Fitting a nanobody to a helical face of a bacterial toxin

A surface that mixes acidic side chains with exposed leucines and a tryptophan poses a double problem. A binder has to cover the nonpolar groups while replacing the hydrogen bonds that nearby carboxylates lose when water is pushed aside. The target here, a bacterial toxin, presented such a surface, mostly on helices, and the binder was a nanobody.

Target sequence: MKKYVLTISEQATHDLEDIWLYIANDSPQVADKFLDFILEQCQLICSAPEIGRIRDELLPGIRSFPIKRYIVYYRVTAQSIEIIRILSGYRDIDSIF

Starting nanobody: QVQLQESGGGLVQPGGSLRLSCAASGFTFSNANMYWVRQAPEKGLEWVSVIDKENGNKYYADSVKGRFTVSRDNAKNTLYLQMNSLKPEDAAQYYCAKGMDFYKGLGNGVRGQGTQVTVSS

Modelled complex:
Amino acid sequence: MKKYVLTISEQATHDLEDIWLYIANDSPQVADKFLDFILEQCQLICSAPEIGRIRDELLPGIRSFPIKRYIVYYRVTAQSIEIIRILSGYRDIDSIF
Amino acid sequence: QVQLQESGGGLVQPGGSLRLSCAASGFTFSNANMYWVRQAPEKGLEWVSVIDKENGNKYYADSVKGRFTVSRDNAKNTLYLQMNSLKPEDAAQYYCAKGMDFYKGLGNGVRGQGTQVTVSS
Repeated sequence: MKKYVLTISEQATHDLEDIWLYIANDSPQVADKFLDFILEQCQLICSAPEIGRIRDELLPGIRSFPIKRYIVYYRVTAQSIEIIRILSGYRDIDSIF
Repeated sequence: QVQLQESGGGLVQPGGSLRLSCAASGFTFSNANMYWVRQAPEKGLEWVSVIDKENGNKYYADSVKGRFTVSRDNAKNTLYLQMNSLKPEDAAQYYCAKGMDFYKGLGNGVRGQGTQVTVSS
């Protein structure tokens, strides 16, 4: 079976830090659990990259997958899944891409 | 080029205090959230504390709340951890980290050599 390597971009790492700090204002333990959940979901994407919606209108080759109120944006390369951004689902993303 | 150097560890009795320091260079210190993490023998890294770059807001793991205080001096590029009422469970190698570099394979995992805290019973 083909296995993709998970790669998290510098921008997505910043997105994750912002999410952690936002939740940690109420509870750092909840923030840790939620980041663990996000990373587990990213590994699931690596096993089934097609579960994300095609979003070529944002960038060629990009897909999106919802995780709670956030949306993971990623692309599939020959051997890896690259997480590009992890953004709130209520956000206007046109200016981001 | 990022360099972090922890110091201030040592041997203390239960109930004692220590003040850890982390000297930082190679990046704009004031633009980074700074973290303390620790690792006991045969255990994984445990997050201890973070101080936010913007507001100086401070967050702590439940196991250290009320006993530990994180602070920073941006003019000296230095992060501090004041540890009071130390317990045997606090014994560990303590590291500082820039941003989320410590978290589960995010970033390059850059951190200093650490400083050992030992609490004798």

All structures and outcomes described here are computed predictions, with no affinity measurements behind them. Residues are numbered sequentially along each chain, not by an antibody convention.

At the start, the nanobody's N33 and Y35, in the first binding loop (CDR1), hydrogen-bonded to target E17. Framework W47 and CDR2 residue V50 lay against target W20, Y59 covered target L21, A24 and N25, and framework D62 bonded to target Q29. In CDR3, M100, Y103, K104 and L106 together met target L16, E17, L35 and D36. Each design was made from the best design so far, and its mutations were carried forward only if it ranked better.

The first design, G105->K in CDR3, ranked about the same as the start. Where glycine had made no lasting contact, lysine lay against target D36 and L39 and formed a salt bridge with that aspartate. However, the binder's K104 lost its own bridge to the same residue, so one ion pair may simply have replaced another.

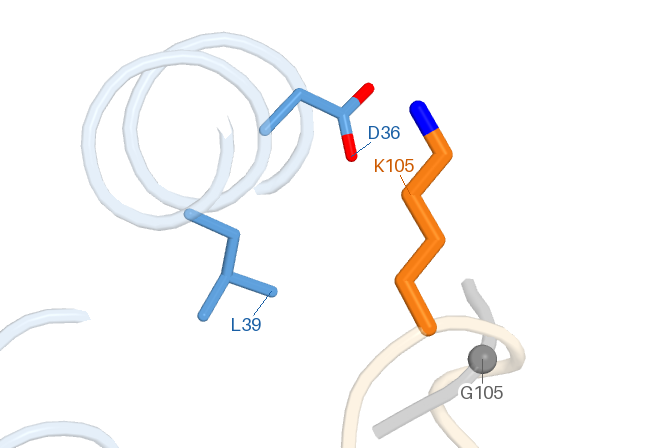
G105->K near target D36 and L39, with the old binder laid onto the new pose, the old residue gray, the new orange and the target's blue. Only one of the repeated predictions is pictured each time, with dashes for its possible hydrogen bonds; the text counts only contacts that most of the models share.

G107->K, also in CDR3, left the ranking essentially unchanged. Neither residue held a contact with the toxin, and a new hydrogen bond from the binder's Y103 to the backbone of target D36 brought no evident benefit.

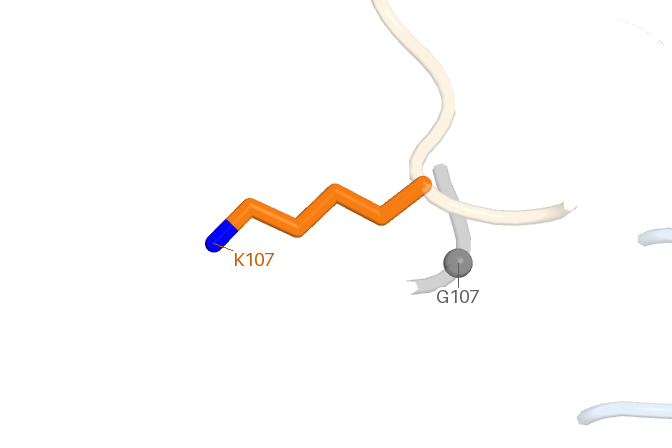
G107->K, with no target residue near enough to draw.

With Y103->M, the design ranked level with the start. Tyrosine had rested on target L35 and hydrogen-bonded to target D36, whereas methionine only grazed target D32. The binder's D101 gained contact with target T13, which may have offset the loss.

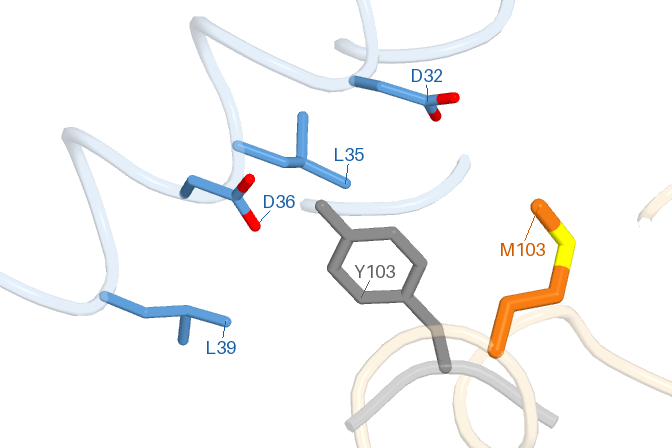
Y103->M beside target D32, L35, D36 and L39.

The combination of E54->D, N55->G and K104->R ranked about the same as the start. The two CDR2 positions had made no persistent contact, while K104 had paired with target D36. Arginine could in principle keep that salt bridge, but the variant could not be placed reliably on the toxin, leaving the result uncertain.

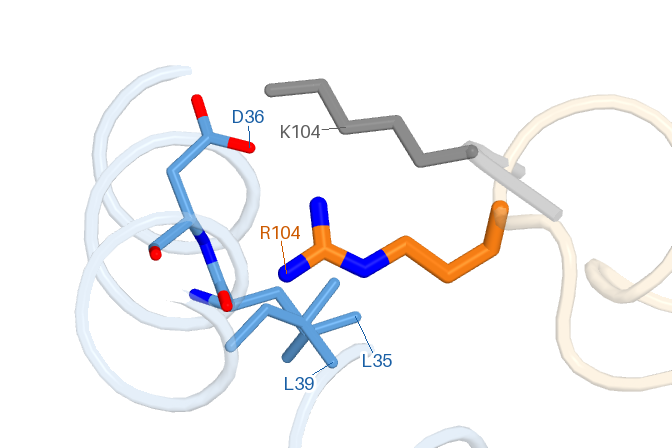
K104->R near target L35, D36 and L39, with the variant laid onto the earlier design's pose.

Y59->R, in CDR2, was predicted to stabilize the complex greatly and was carried forward. The ring's packing against target L21, A24 and N25 gave way to a hydrogen bond with that asparagine. In CDR3, M100 gained contact with target T13, F102 with target W20 and Y103 with target D32. Replacing the rigid ring may have let the whole binding face settle better, so the hydrogen bond need not be the main cause.

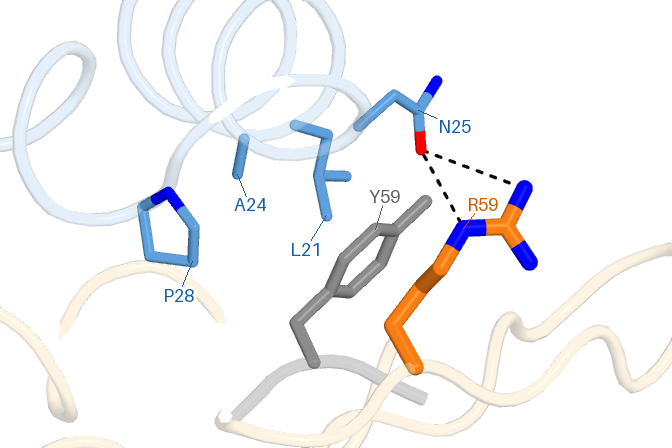
Y59->R beside target L21, A24, N25 and P28.

Together, R59->N, G99->R and L106->I ranked far worse than the best design so far. In CDR3, arginine replaced a glycine that had scarcely reached target E17, forming a salt bridge with target E10 and a hydrogen bond with target H14. Isoleucine kept leucine's contacts with target L16 and L39 and added target I8 and T13. Yet N59 only brushed target A24 and N25, F102 left target W20, and M100 left target T13. Attractive new contacts thus did not ensure a better design, though no single mutation can be blamed.

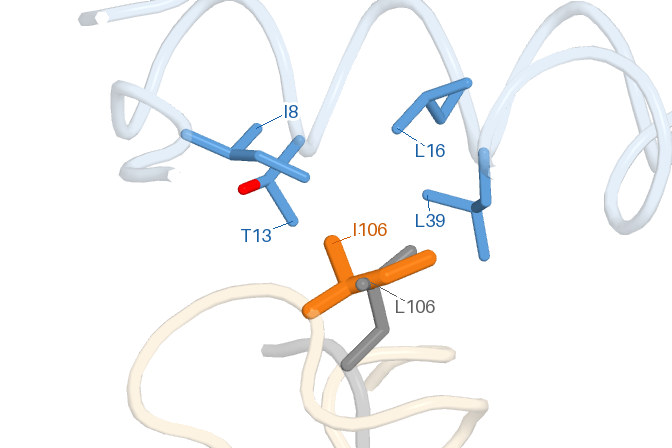
L106->I among target I8, T13, L16 and L39.

G107->Q ranked better and joined R59 in the best design so far. Glycine had just reached target T13, and glutamine had no lasting partner, so the benefit was probably indirect. The binder's M100 gained packing against target L16 and L35, while Y103 exchanged its contacts with target D32 for target L39, suggesting that CDR3 sat more snugly on the leucine patch.

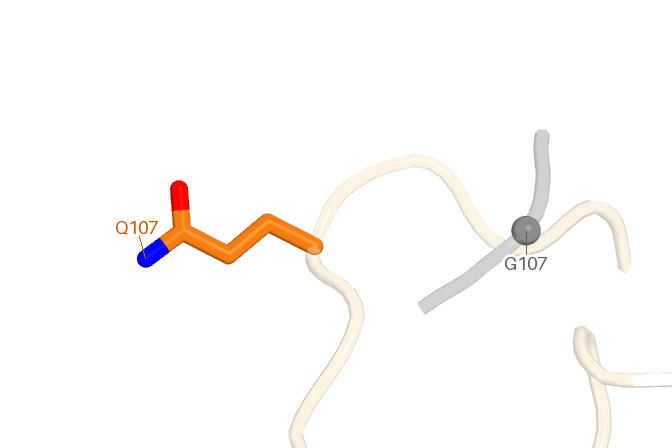
G107->Q, with the old binder laid onto the new pose and no target residue close enough to draw.

N33->M was predicted to destabilize the complex severely. Asparagine had both touched and hydrogen-bonded to target E17, and the variant had no dependable pose. Methionine's side chain cannot donate a hydrogen bond, so it plausibly left the carboxylate short of a partner.

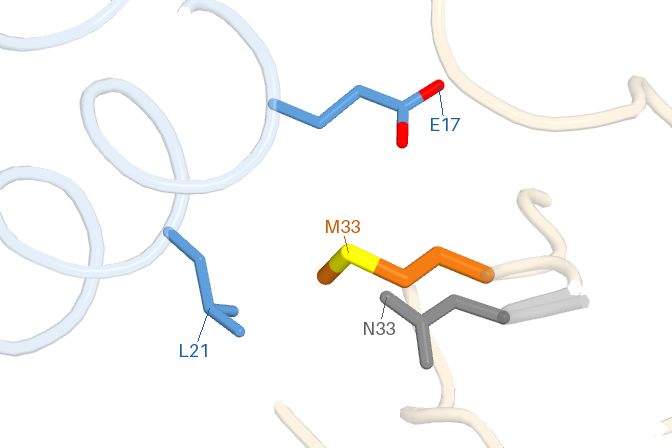
N33->M beside target E17 and L21.

On its own, N55->G ranked far worse. Neither residue engaged the toxin. Elsewhere, Y35 lost packing against target E17, M100 moved from target T13 and L16 to target W20, and R59 gained packing against target N25. These shifts do not clearly explain the large drop, especially as the same mutation had been part of a neutral, though uncertain, combination earlier.

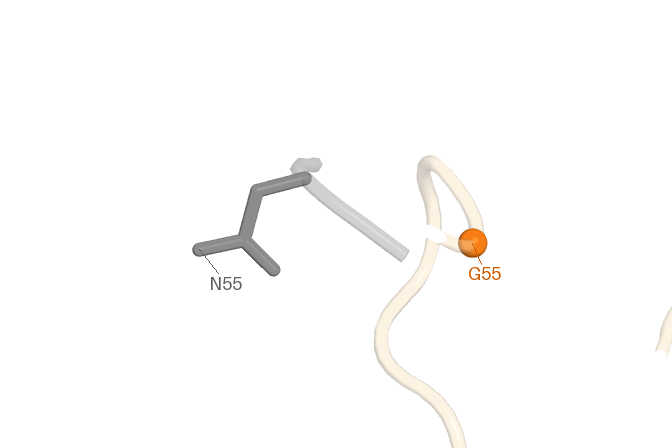
N55->G, with the old binder laid onto the new pose and no target residue within drawing range.

A design carrying Y35->F, R59->P and G105->F was predicted to destabilize the complex strongly. F35 touched target E17 and W20, P59 met target L21 and A24, and F105 lay on target L39, which glycine had only skimmed. The hydrogen bonds from positions 35 and 59 to target E17 and N25 were gone, however. Trading polar partners for nonpolar contact may have been costly, and proline may also have strained the backbone.

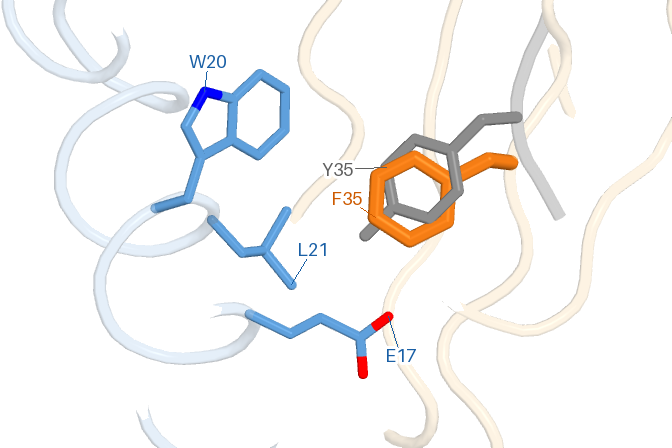
Y35->F beside target E17, W20 and L21.

Y103->K ranked far worse. Lysine kept contact with target L35, formed a salt bridge with target D36 and bonded to the backbone of target D32, but it lost tyrosine's packing against target L39. The binder's M100 also left target T13 and L16. An exposed ion pair apparently could not repay the lost packing, although methionine had been tolerated here in the starting design, where Y103 did not yet rest on target L39.

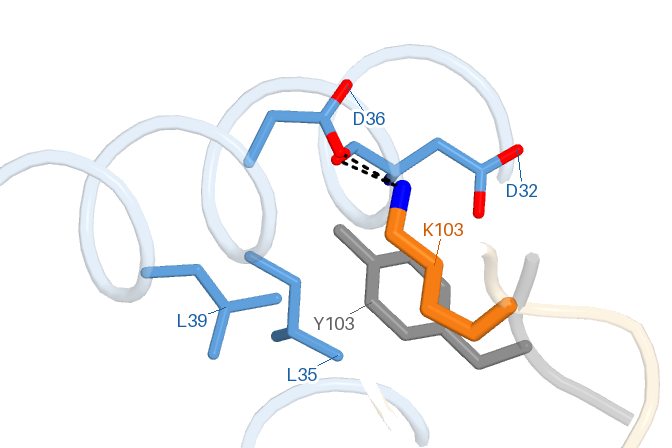
Y103->K beside target D32, L35, D36 and L39.

For Y35->I, the prediction was a much less stable complex. Tyrosine had lain against target E17 and hydrogen-bonded to it. Isoleucine is shorter and has no hydroxyl, a likely handicap, but its placement was too uncertain to confirm this.

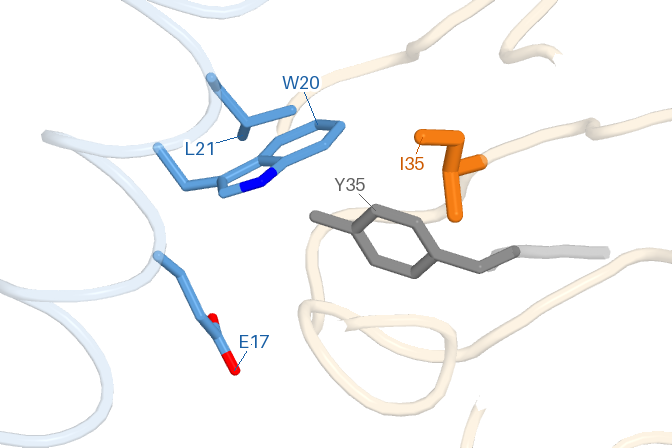
Y35->I near target E17, W20 and L21.

At the same position, Y35->K also ranked far worse, again without a trustworthy pose. Lysine might seem a natural partner for target E17, but charge alone apparently could not replace a hydroxyl held in place by a rigid ring.

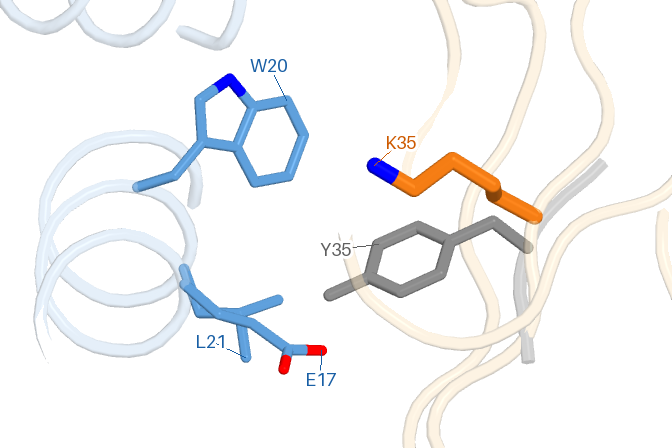
Y35->K near target E17, W20 and L21.

R59->L, F102->W and G105->K together were predicted to stabilize the complex, and all three were kept. Leucine replaced the hydrogen bond to target N25 with packing against target A24 and N25. Tryptophan offered a broader ring to target W20, which phenylalanine had already touched. Lysine, like glycine, only skimmed target L39, but also brushed target D36 and E40, whose charges complement its own. The binder's Y35 and M100 closed onto target W20 as well, while M100 left target T13, L16 and L35. Better burial of that tryptophan is a plausible explanation, but the credit belongs to the set.

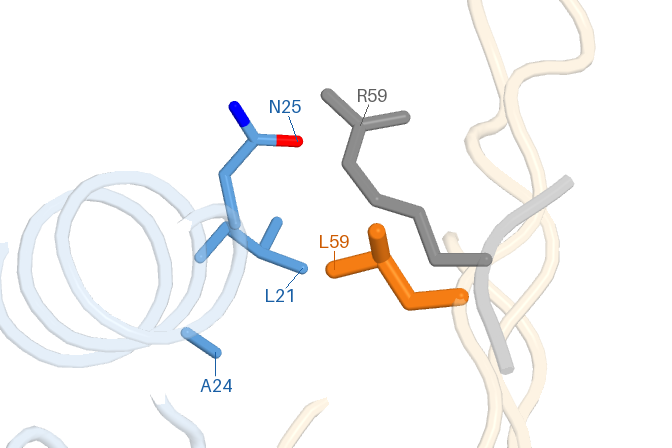
R59->L beside target L21, A24 and N25.

L106->V ranked worse than this new best design so far. Leucine had nestled against target L16 and L39, whereas valine held no contact. It is also nonpolar but one carbon smaller, and probably could not reach.

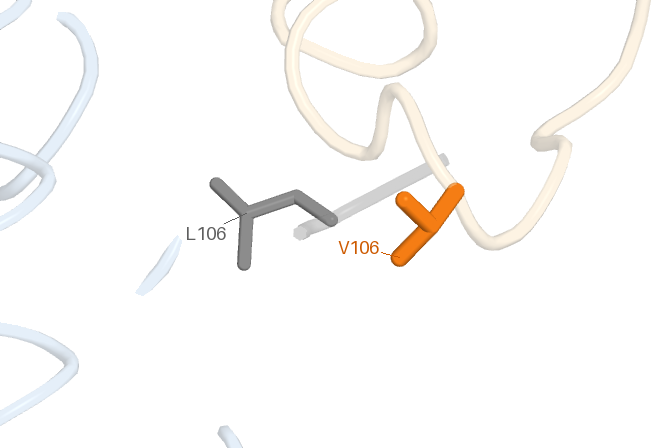
L106->V, with the old binder laid onto the new pose and no target residue near enough to show.

L106->Q was predicted to destabilize the complex greatly. Glutamine lost the contacts with target L16 and L39 despite having enough length, presumably because its amide is costly to bury between leucines.

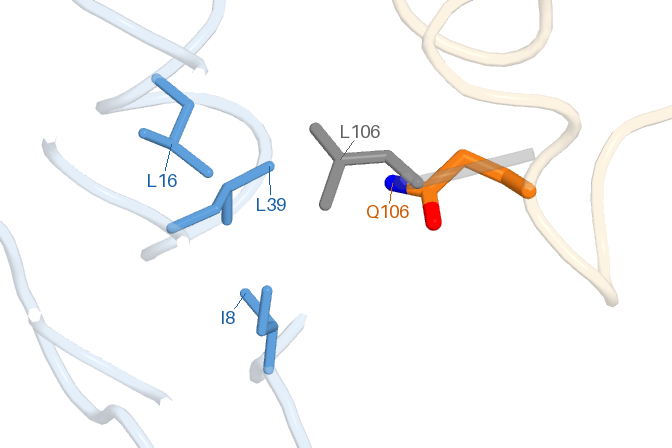
L106->Q near target I8, L16 and L39.

The design with D52->R, M100->D and Y103->R ranked far worse and could not be positioned with confidence. D52, in CDR2, had had no regular partner, but M100 had covered target E17 and W20, and Y103 had engaged target D32, L35, D36 and L39. Lost packing and repulsion between D100 and target E17 are reasonable suspects, though neither was isolated.

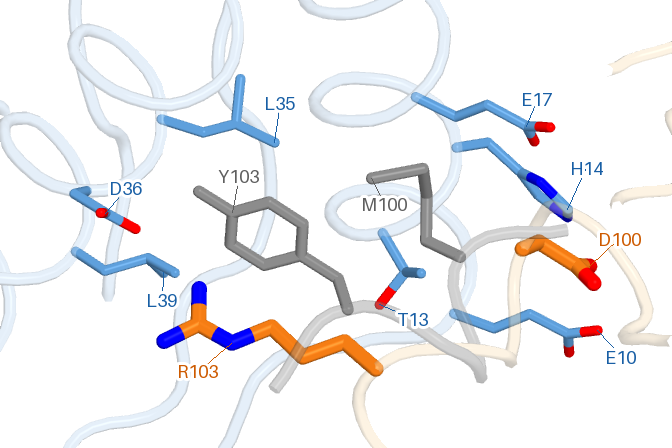
Y103->R and M100->D near target residues including E17, L35, D36 and L39, with the variant laid onto the earlier design's pose.

Combining G56->N, L59->Y and K105->Y was predicted to destabilize the complex substantially. Position 56, in CDR2, stayed out of contact, and Y105 pressed more closely on target D36 and L39 than lysine had. Y59 kept target N25 but lost target A24. The result agreed with the earlier benefit of removing that tyrosine, but these modest contact changes do not account for its size.

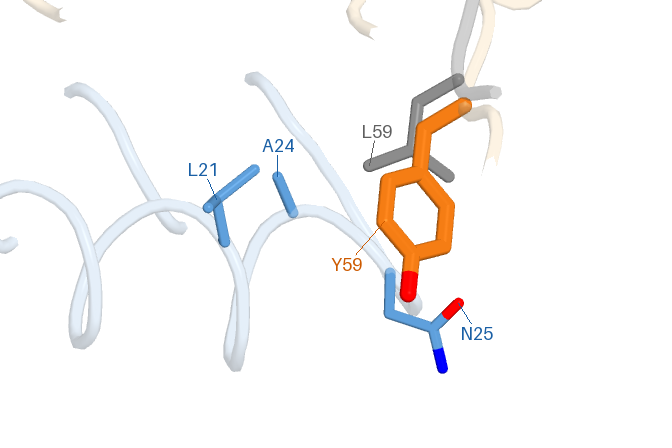
L59->Y beside target L21, A24 and N25.

L106->S ranked worse. The small, polar serine gave up the packing against target L16 and L39, and the binder's Y103 lost its hydrogen bond to the backbone of target D32. Uncovering the leucine patch was again the likely cost.

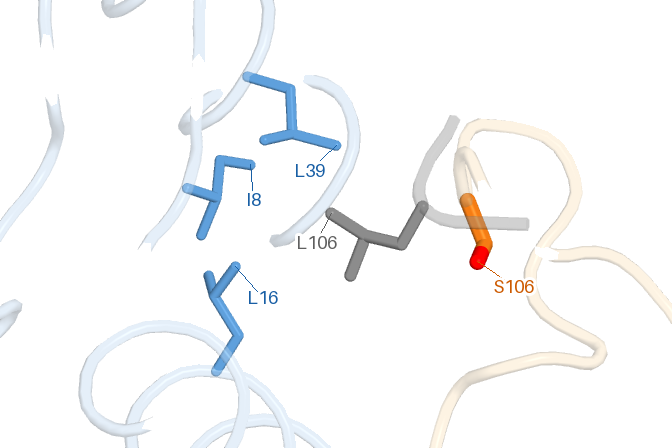
L106->S near target I8, L16 and L39.

The best design overall carried Y59->L, F102->W, G105->K and G107->Q relative to the start. It ranked far better than the starting nanobody, and its interface was predicted with confidence.

Final nanobody: QVQLQESGGGLVQPGGSLRLSCAASGFTFSNANMYWVRQAPEKGLEWVSVIDKENGNKLYADSVKGRFTVSRDNAKNTLYLQMNSLKPEDAAQYYCAKGMDWYKKLQNGVRGQGTQVTVSS

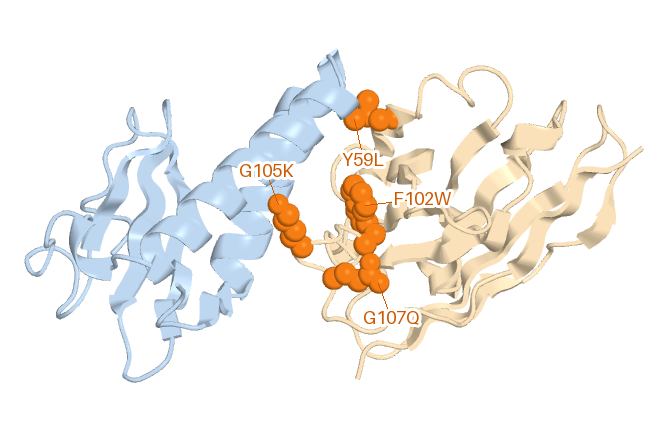
The final complex, with the target pale blue, the binder pale orange and side chains that differ from the start as orange spheres.

The predictions favored a binder that gave the toxin's carboxylates well-placed hydrogen-bond donors and covered the nonpolar surface between them. Target E17 was best served by N33 and Y35, and target W20 by an aromatic and aliphatic enclosure of Y35, W47, M100 and W102. Y103 did both jobs, bonding to target D36 while covering target L35 and L39. Position 106 called for a nonpolar side chain with leucine's reach toward target L16 and L39. At position 59, facing target A24 and N25, arginine was favored over tyrosine, and leucine did well alongside W102 and K105. Away from direct contact, Q107 and N55 were each preferred to glycine. The predictions argued against removing the donors at 33 and 35, replacing Y35 or Y103 with lysine merely because an acid lay nearby, and making position 106 shorter or polar.